Antibody Fv designs against ribonuclease P protein

The target is the ribonuclease P protein component from Bacteria candidate phyla: MSRSQGKFKINKKDIIRNKNEIKDLFLNGNRFIYSNLTIIYKPDGEPGVGFFASKKLKGAVKRNRVKRILREAYRMNKEVFMGFKVIFYAQSLLDAEEVLKAFQAFKKGVRNGK

The starting heavy (HC) and light (LC) variable domains, each numbered sequentially, are: VH: QVQLVQSGAEVKKPGASVKVSCKASGYTINSHALSWVRQAPGQGLEWMGVIYLLGYTAYAQKLQGRVTMTTDTSTSTAYMELRSLRSDDTAVYYCAREGGIPFDVWGQGTTVTVSS VL: DIQMTQSPSSLSASVGDRVTITCRASEDILIDLSWYQQKPGKAPKLLIYAIDRLHTGVPSRFSGSGSGTDFTLTISSLQPEDFATYYCQQILSKPTFGQGTKLEIK

The two are predicted to dock like this:
Amino acid sequence: MSRSQGKFKINKKDIIRNKNEIKDLFLNGNRFIYSNLTIIYKPDGEPGVGFFASKKLKGAVKRNRVKRILREAYRMNKEVFMGFKVIFYAQSLLDAEEVLKAFQAFKKGVRNGK
Amino acid sequence: QVQLVQSGAEVKKPGASVKVSCKASGYTINSHALSWVRQAPGQGLEWMGVIYLLGYTAYAQKLQGRVTMTTDTSTSTAYMELRSLRSDDTAVYYCAREGGIPFDVWGQGTTVTVSS
Amino acid sequence: DIQMTQSPSSLSASVGDRVTITCRASEDILIDLSWYQQKPGKAPKLLIYAIDRLHTGVPSRFSGSGSGTDFTLTISSLQPEDFATYYCQQILSKPTFGQGTKLEIK
């Protein structure tokens, strides 16, 4: 599974860096709620992903840890979000299992997954 | 021209169930999430739950186990069923569409009265 | 859950007055703050979303401001049709509403 490492990289161009694009997603994106993770998504022909963590997570270390968990889960599961630009907003520290359950719920609730 | 039209008022006894309908026109019902919000007499708005485009649901914790939300795309109609009714379930029940613009279209409301 | 607290709970004002209503979230809700107007016997009506974006058809005398946890709805010159109850709402998590602010004619 993880042996095709290049296949699971996030392309640098897919990371949303533009402030207006981030604002557009927050203004016009749909919310999908699973536990302490909110997935903000919008249909788009071009992929895009952003990772955010609540300021309730004390210090940069905890916030960066949850962003890394989200980034790694996204990297391994990009197909779940094909056709969408997405922002992941974590309200707490989440483990990989919880994030994967959220991704499966999104697949069943928004995408027609098999 | 986007509209949500709800079913008529209901009077129920404690322990019964109620199923409120919300018919969408002017858009495709499963293109947006649909939330249900209730308002007890003289009180504020309380979110009950949401049904997402392909049928995944998330409910308010206090209602978990008593509420079921569904959609029927062939009739463009959403349903909210509340079971094991109590007198404090007396309220006006609203459906509201959400998407990029949150809760931009509301149904007219359905009054449900639970009395013994 | 994210709690939304409005202030004041009720307010008396005259036509032409400038009115402000505040809303505080129990934690940072980013820009996911909306305001609704509700008249008796009617469904709520969206006024403002994303803190300061006026919804279609909403008069420009309504404005929103704030950031993070503290938000304000302002009516710059109150009109007779503005007497109603106002609710704030967050949608960053499971949606929650403020308890409402009833605006009454003086």

Every structure and every effect on binding described here is computed, not measured in an experiment.

The first design is HC Y52F/L54E, and the modelled interface deteriorates sharply. At the start, HC Y52 rests on target F32 and hydrogen-bonds to the target I33 backbone, while HC L54 lies against target K108, G109 and N112. The variant cannot be placed reliably. Losing the hydroxyl or putting a charge in a packed site could each be responsible. The starting design remains the incumbent.

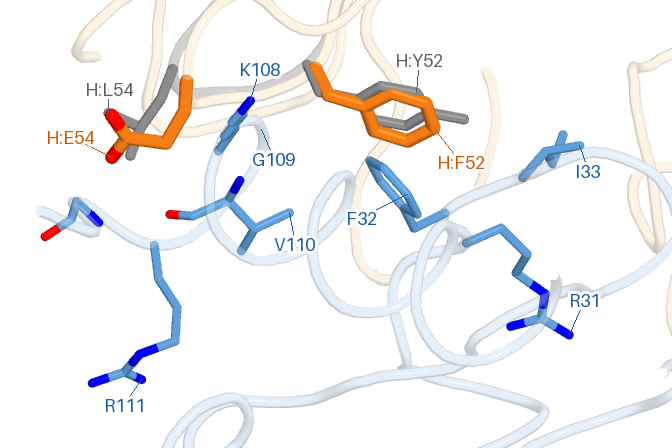
HC Y52F/L54E is overlaid on the earlier pose near target F32, I33 and G109, with old side chains gray, new ones orange and target residues blue. Throughout, dashed lines are the polar contacts of just the one model drawn; some don't hold up in repeat predictions, and the text doesn't count them.

LC D32E/A50F also makes the modelled interface much worse. In the incumbent, LC D32 forms a salt bridge with target R31, and LC A50 touches target L27. Both swaps add bulk, so crowding is plausible, but there is no dependable pose to confirm it.

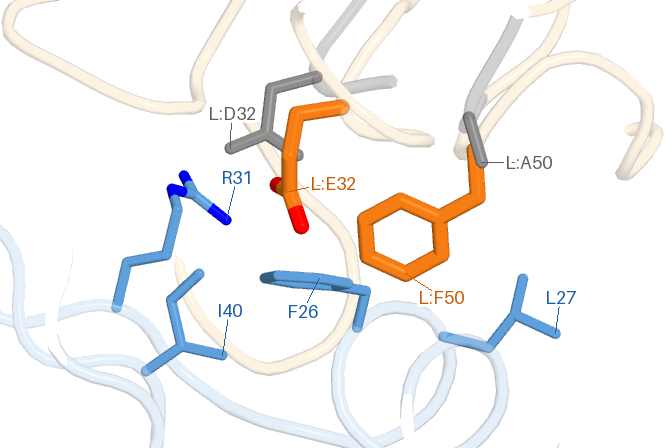
LC D32E/A50F is shown with target F26, L27 and R31.

With HC I101P and LC S93T, the modelled interface improves greatly, and both swaps enter the incumbent. LC S93 only grazes target I33, T38 and Q91, whereas threonine, with its extra methyl, settles against Q91. HC 101 makes no lasting target contact before or after, so any benefit from proline may come through loop shape. The gain, which cannot be assigned to either swap, comes despite losing the hydrogen bond from the HC G100 backbone to target N30.

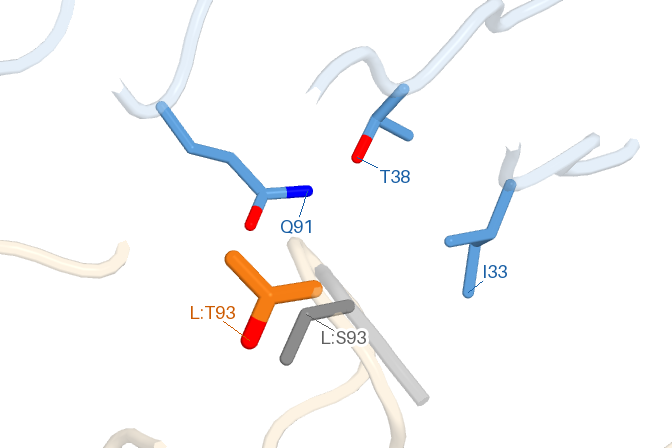
LC S93T is shown beside target I33, T38 and Q91.

Pairing HC L53P with the reversion LC T93S worsens the modelled interface. Serine gives up the packing on target Q91, and the faint contact of HC 53 with target Y41, G109 and V110 shrinks to G109 alone. This fits a useful role for threonine, though the proline may carry its own cost.

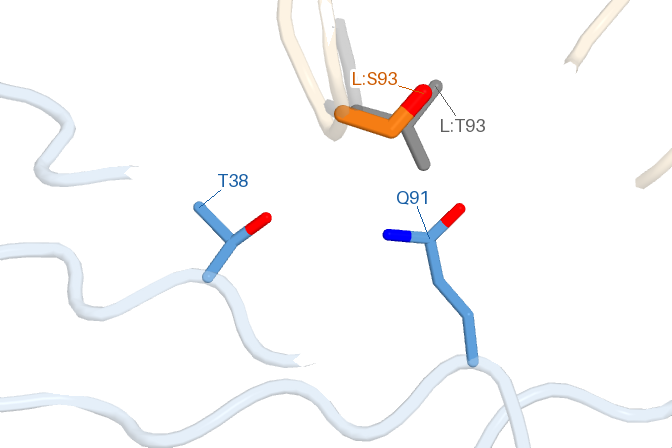
LC T93S is shown with target T38 and Q91.

HC Y52T with LC D32K brings a steep deterioration in the modelled interface, and no trustworthy pose emerges. Threonine removes the ring that lies on target F32, while lysine puts a positive charge where aspartate pairs with target R31. Lost packing and repulsion are both likely contributors.

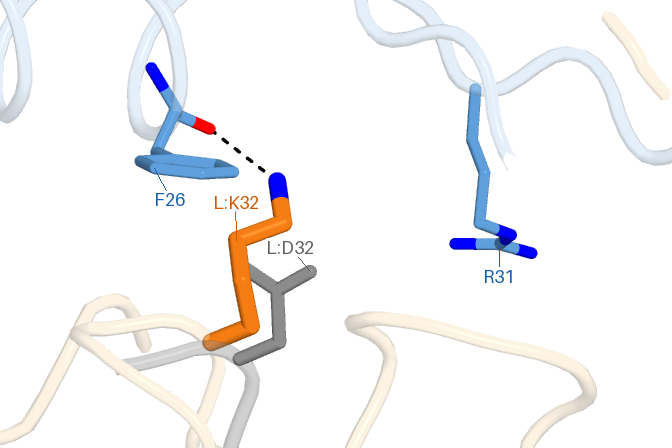
LC D32K is shown near target F26 and R31.

The single swap HC G99N improves the modelled interface and joins the incumbent. Asparagine, like glycine, only brushes target N30, and the changes appear elsewhere. HC G100 regains its backbone hydrogen bond to target N30, HC P101 meets target L27, and HC Y52 reaches target G109. Meanwhile LC A50 leaves target L27, and LC I91 leaves target R31. Replacing a flexible glycine may favor a better-fitting CDR-H3 conformation.

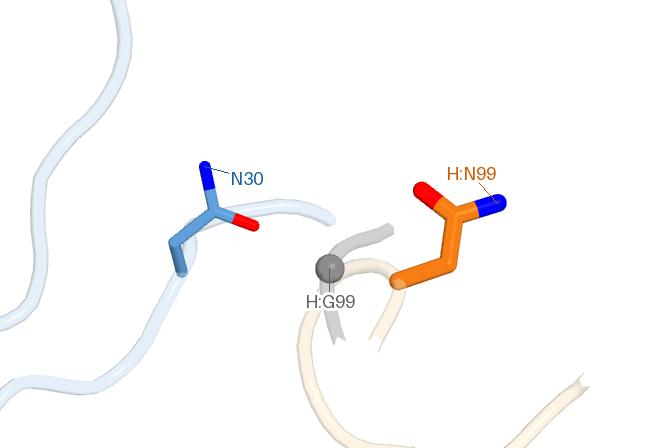
HC G99N is shown next to target N30.

Under LC L92V, the modelled interface deteriorates markedly. Both residues lean on target Y89 and hydrogen-bond through their backbone to target T38, so the contacts do not explain the loss. The shorter, beta-branched valine may simply fit the site less well.

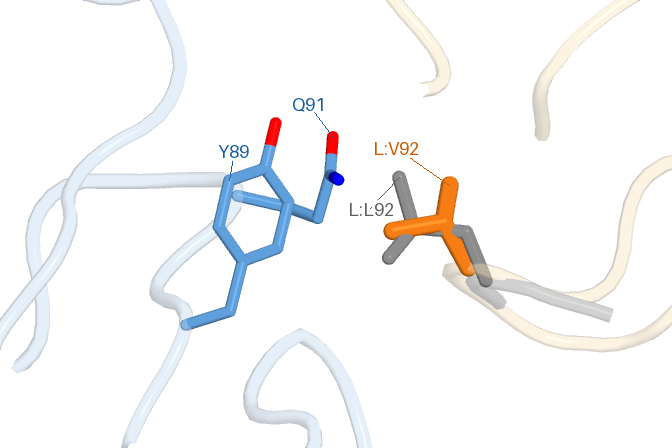
LC L92V is shown with target Y89 and Q91.

LC R53H leaves the modelled interface essentially unchanged and is not kept. Arginine lies against target L27, with its positive charge near target K23. Histidine preserves the packing and removes the charge conflict, which suggests that relieving this repulsion is not enough by itself.

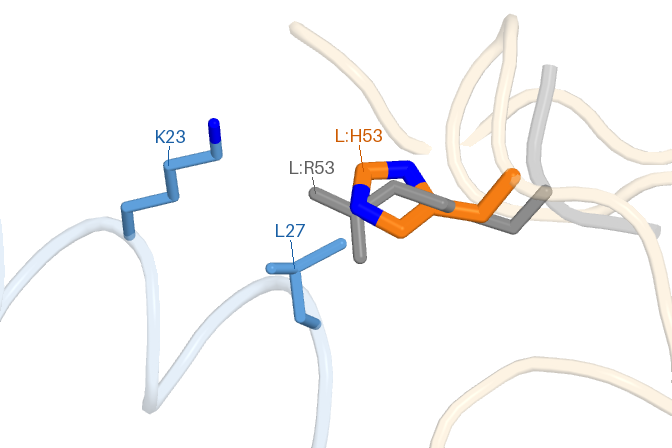
LC R53H is shown beside target K23 and L27.

The design LC R53K/T93G yields a poorer modelled interface. Lysine holds the contact with target L27, but glycine has no side chain to set against target Q91. A new hydrogen bond from the LC L92 backbone to target Q91 does not make up the difference. The missing threonine is the likelier cause, although it is not isolated.

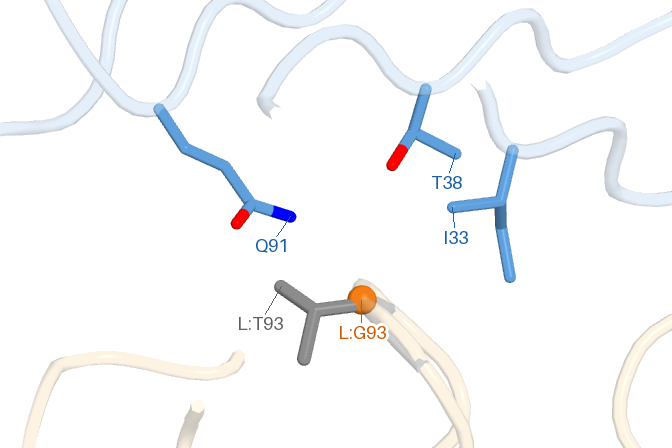
LC T93G is shown with target I33, T38 and Q91.

With LC D32S alone, the modelled interface deteriorates. The salt bridge to target R31 becomes a hydrogen bond from a neutral side chain. New contacts form between HC P101 and target N28, LC A50 and target L27, and the LC I91 backbone and target R31. That the design still loses suggests the negative charge opposite this arginine matters.

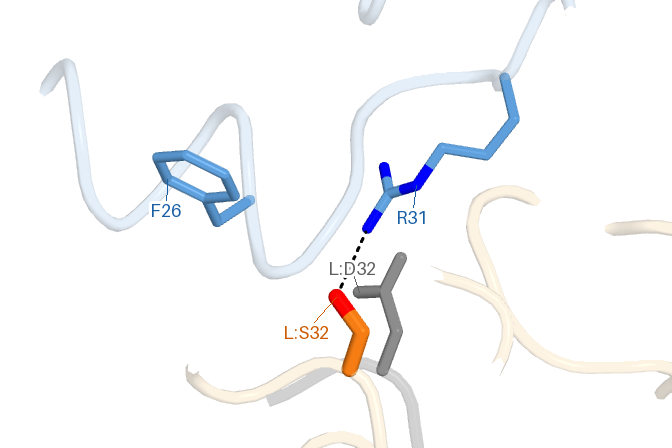
LC D32S is shown near target F26 and R31.

LC L92F/T93H degrades the modelled interface severely. Locally it looks richer: phenylalanine keeps the leucine's contacts and adds target Q91, while histidine touches Q91 too and hydrogen-bonds to the target S35 backbone. However, LC D28 loses its salt bridge to target K55, and HC Y52 comes away from target G109. The larger rings may shift the whole Fv at the expense of distant contacts.

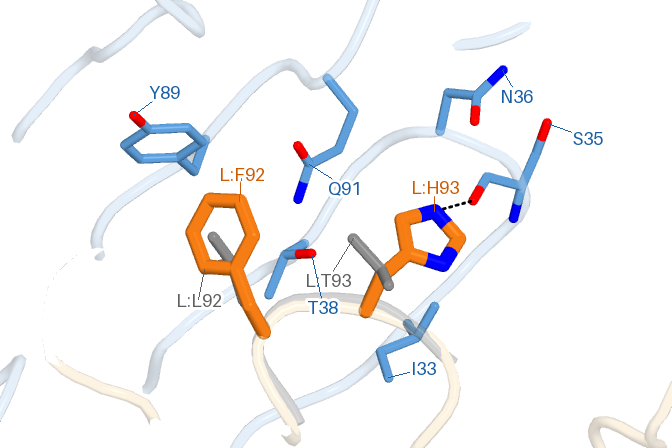
LC L92F/T93H is shown among target S35, T38, Y89 and Q91.

Combining HC Y52G and LC L30G leaves the modelled interface far worse, with no credible placement on the target. The swaps strip away both the tyrosine covering target F32 and G109 and the leucine lying against target F26 and Y89. Nonpolar packing is presumably lost from both chains at once.

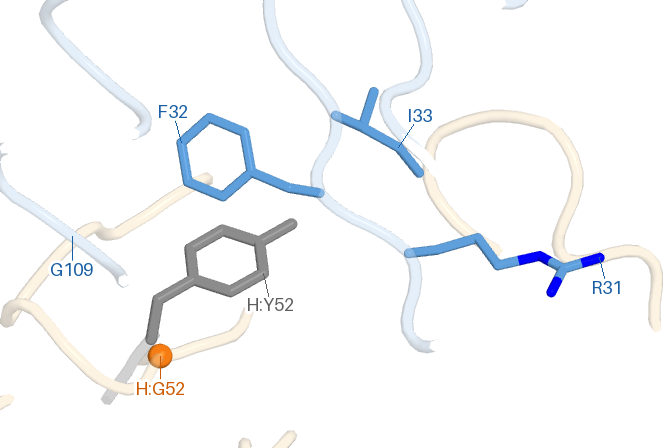
HC Y52G is overlaid on the earlier pose beside target R31, F32, I33 and G109.

For LC R53L/L92A, the modelled interface again deteriorates heavily, and the pose is too uncertain to read. Alanine offers little of the surface that LC L92 presents to target Y89. Given the valine result, that is the stronger suspect, though the swap beside target K23 and L27 may contribute.

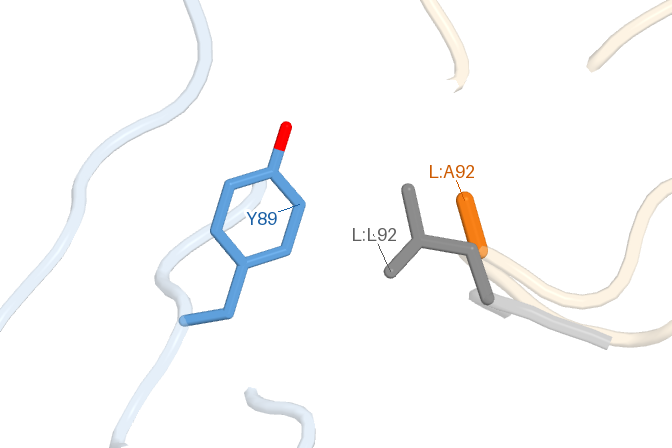
LC L92A is shown with target Y89.

HC Y52T with LC L30F produces a large deterioration in the modelled interface. Threonine still touches target F32 but loses target G109 and the hydrogen bond to target I33. The backbone hydrogen bonds from HC L53 to target G109 and from HC G100 to target N30 also disappear. LC F30 keeps target F26 and Y89 and adds target F52, but gains on the LC side appear unable to offset a loosened HC.

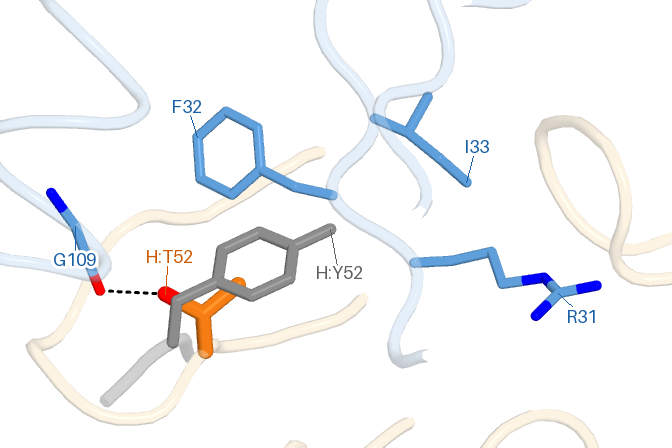
HC Y52T is shown with target R31, F32, I33 and G109.

When HC Y52H accompanies LC D32E, the modelled interface worsens. Glutamate retains the salt bridge to target R31 and touches target F26. Histidine stays on target F32, but hydrogen-bonds to the backbone of target R31 instead of I33 and no longer reaches G109. The HC L53 and G100 backbone bonds vanish again, pointing to the shorter ring as the more probable cause.

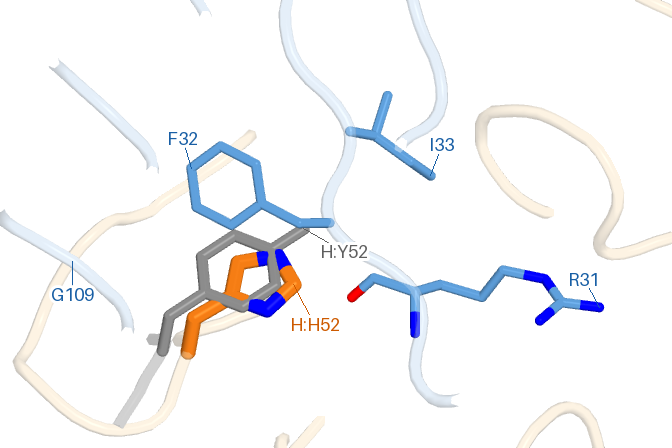
HC Y52H is shown near target R31, F32, I33 and G109.

HC P102K with LC R53Y improves the modelled interface, and both swaps are kept. Tyrosine stays on target L27 and replaces the charge conflict at target K23 with packing and a hydrogen bond, which histidine did not supply. HC 102 has no persistent target contact either way, but could act through the loop, so the credit is unresolved. Nearby, LC D32 gains target F26, LC I91 replaces HC P101 against target R31, and LC I31 leaves target L27.

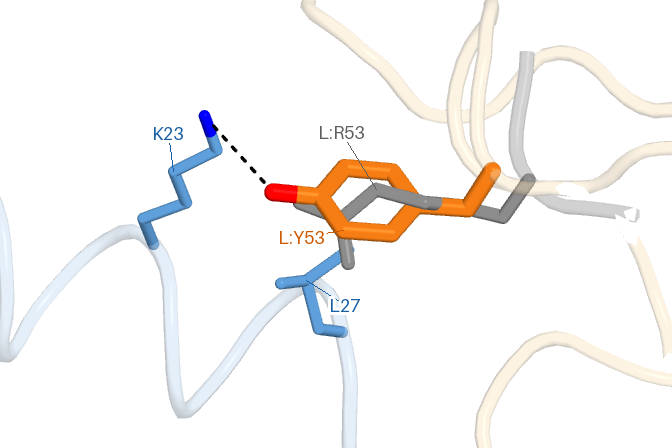
LC R53Y is shown beside target K23 and L27.

This last incumbent is the best design overall, with a confidently modelled interface far better than the starting one. It carries HC G99N/I101P/P102K and LC R53Y/S93T: VH: QVQLVQSGAEVKKPGASVKVSCKASGYTINSHALSWVRQAPGQGLEWMGVIYLLGYTAYAQKLQGRVTMTTDTSTSTAYMELRSLRSDDTAVYYCARENGPKFDVWGQGTTVTVSS VL: DIQMTQSPSSLSASVGDRVTITCRASEDILIDLSWYQQKPGKAPKLLIYAIDYLHTGVPSRFSGSGSGTDFTLTISSLQPEDFATYYCQQILTKPTFGQGTKLEIK

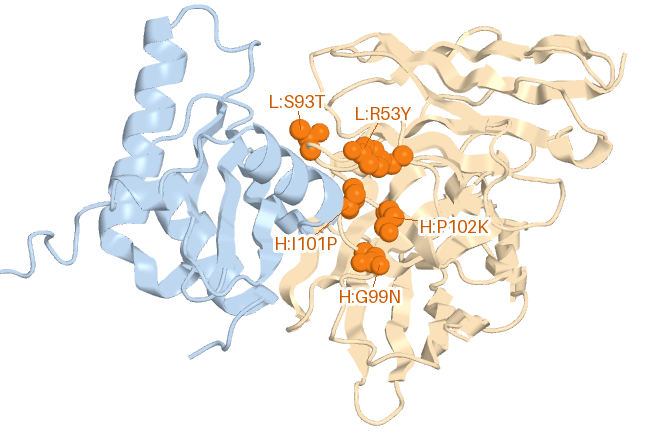
The final complex is shown with the target pale blue, the binder pale orange and side chains that differ from the start as orange spheres.

The predictions favor a binder that covers the target's exposed aromatic residues and complements its positive charges. On the HC, that means tyrosine at 52, spanning target F32, G109 and the I33 backbone. Every design replacing it fares worse, though each also carries another swap. HC L54 lies along target K108 to N112, and HC Y56, never varied, covers target F32, Y34 and A105. In CDR-H3, N99 is favored on its own, probably through loop shape, while P101 and K102 are supported only in combination.

On the LC, the clearest preferences are an acidic residue at 32 for target R31 and leucine at 92 for target Y89. Paired swaps also support threonine at 93 against target Q91 and tyrosine at 53 against target K23 and L27. LC L30 supplies nonpolar contact with target F26 and Y89, and the unvaried LC E27 and D28 pair with target K56 and K55. The predictions argue against shrinking HC Y52, neutralizing or reversing LC D32, trimming LC L92, or enlarging LC 92 and 93 together. Extra local contacts do not appear to pay when they cost established hydrogen bonds or salt bridges.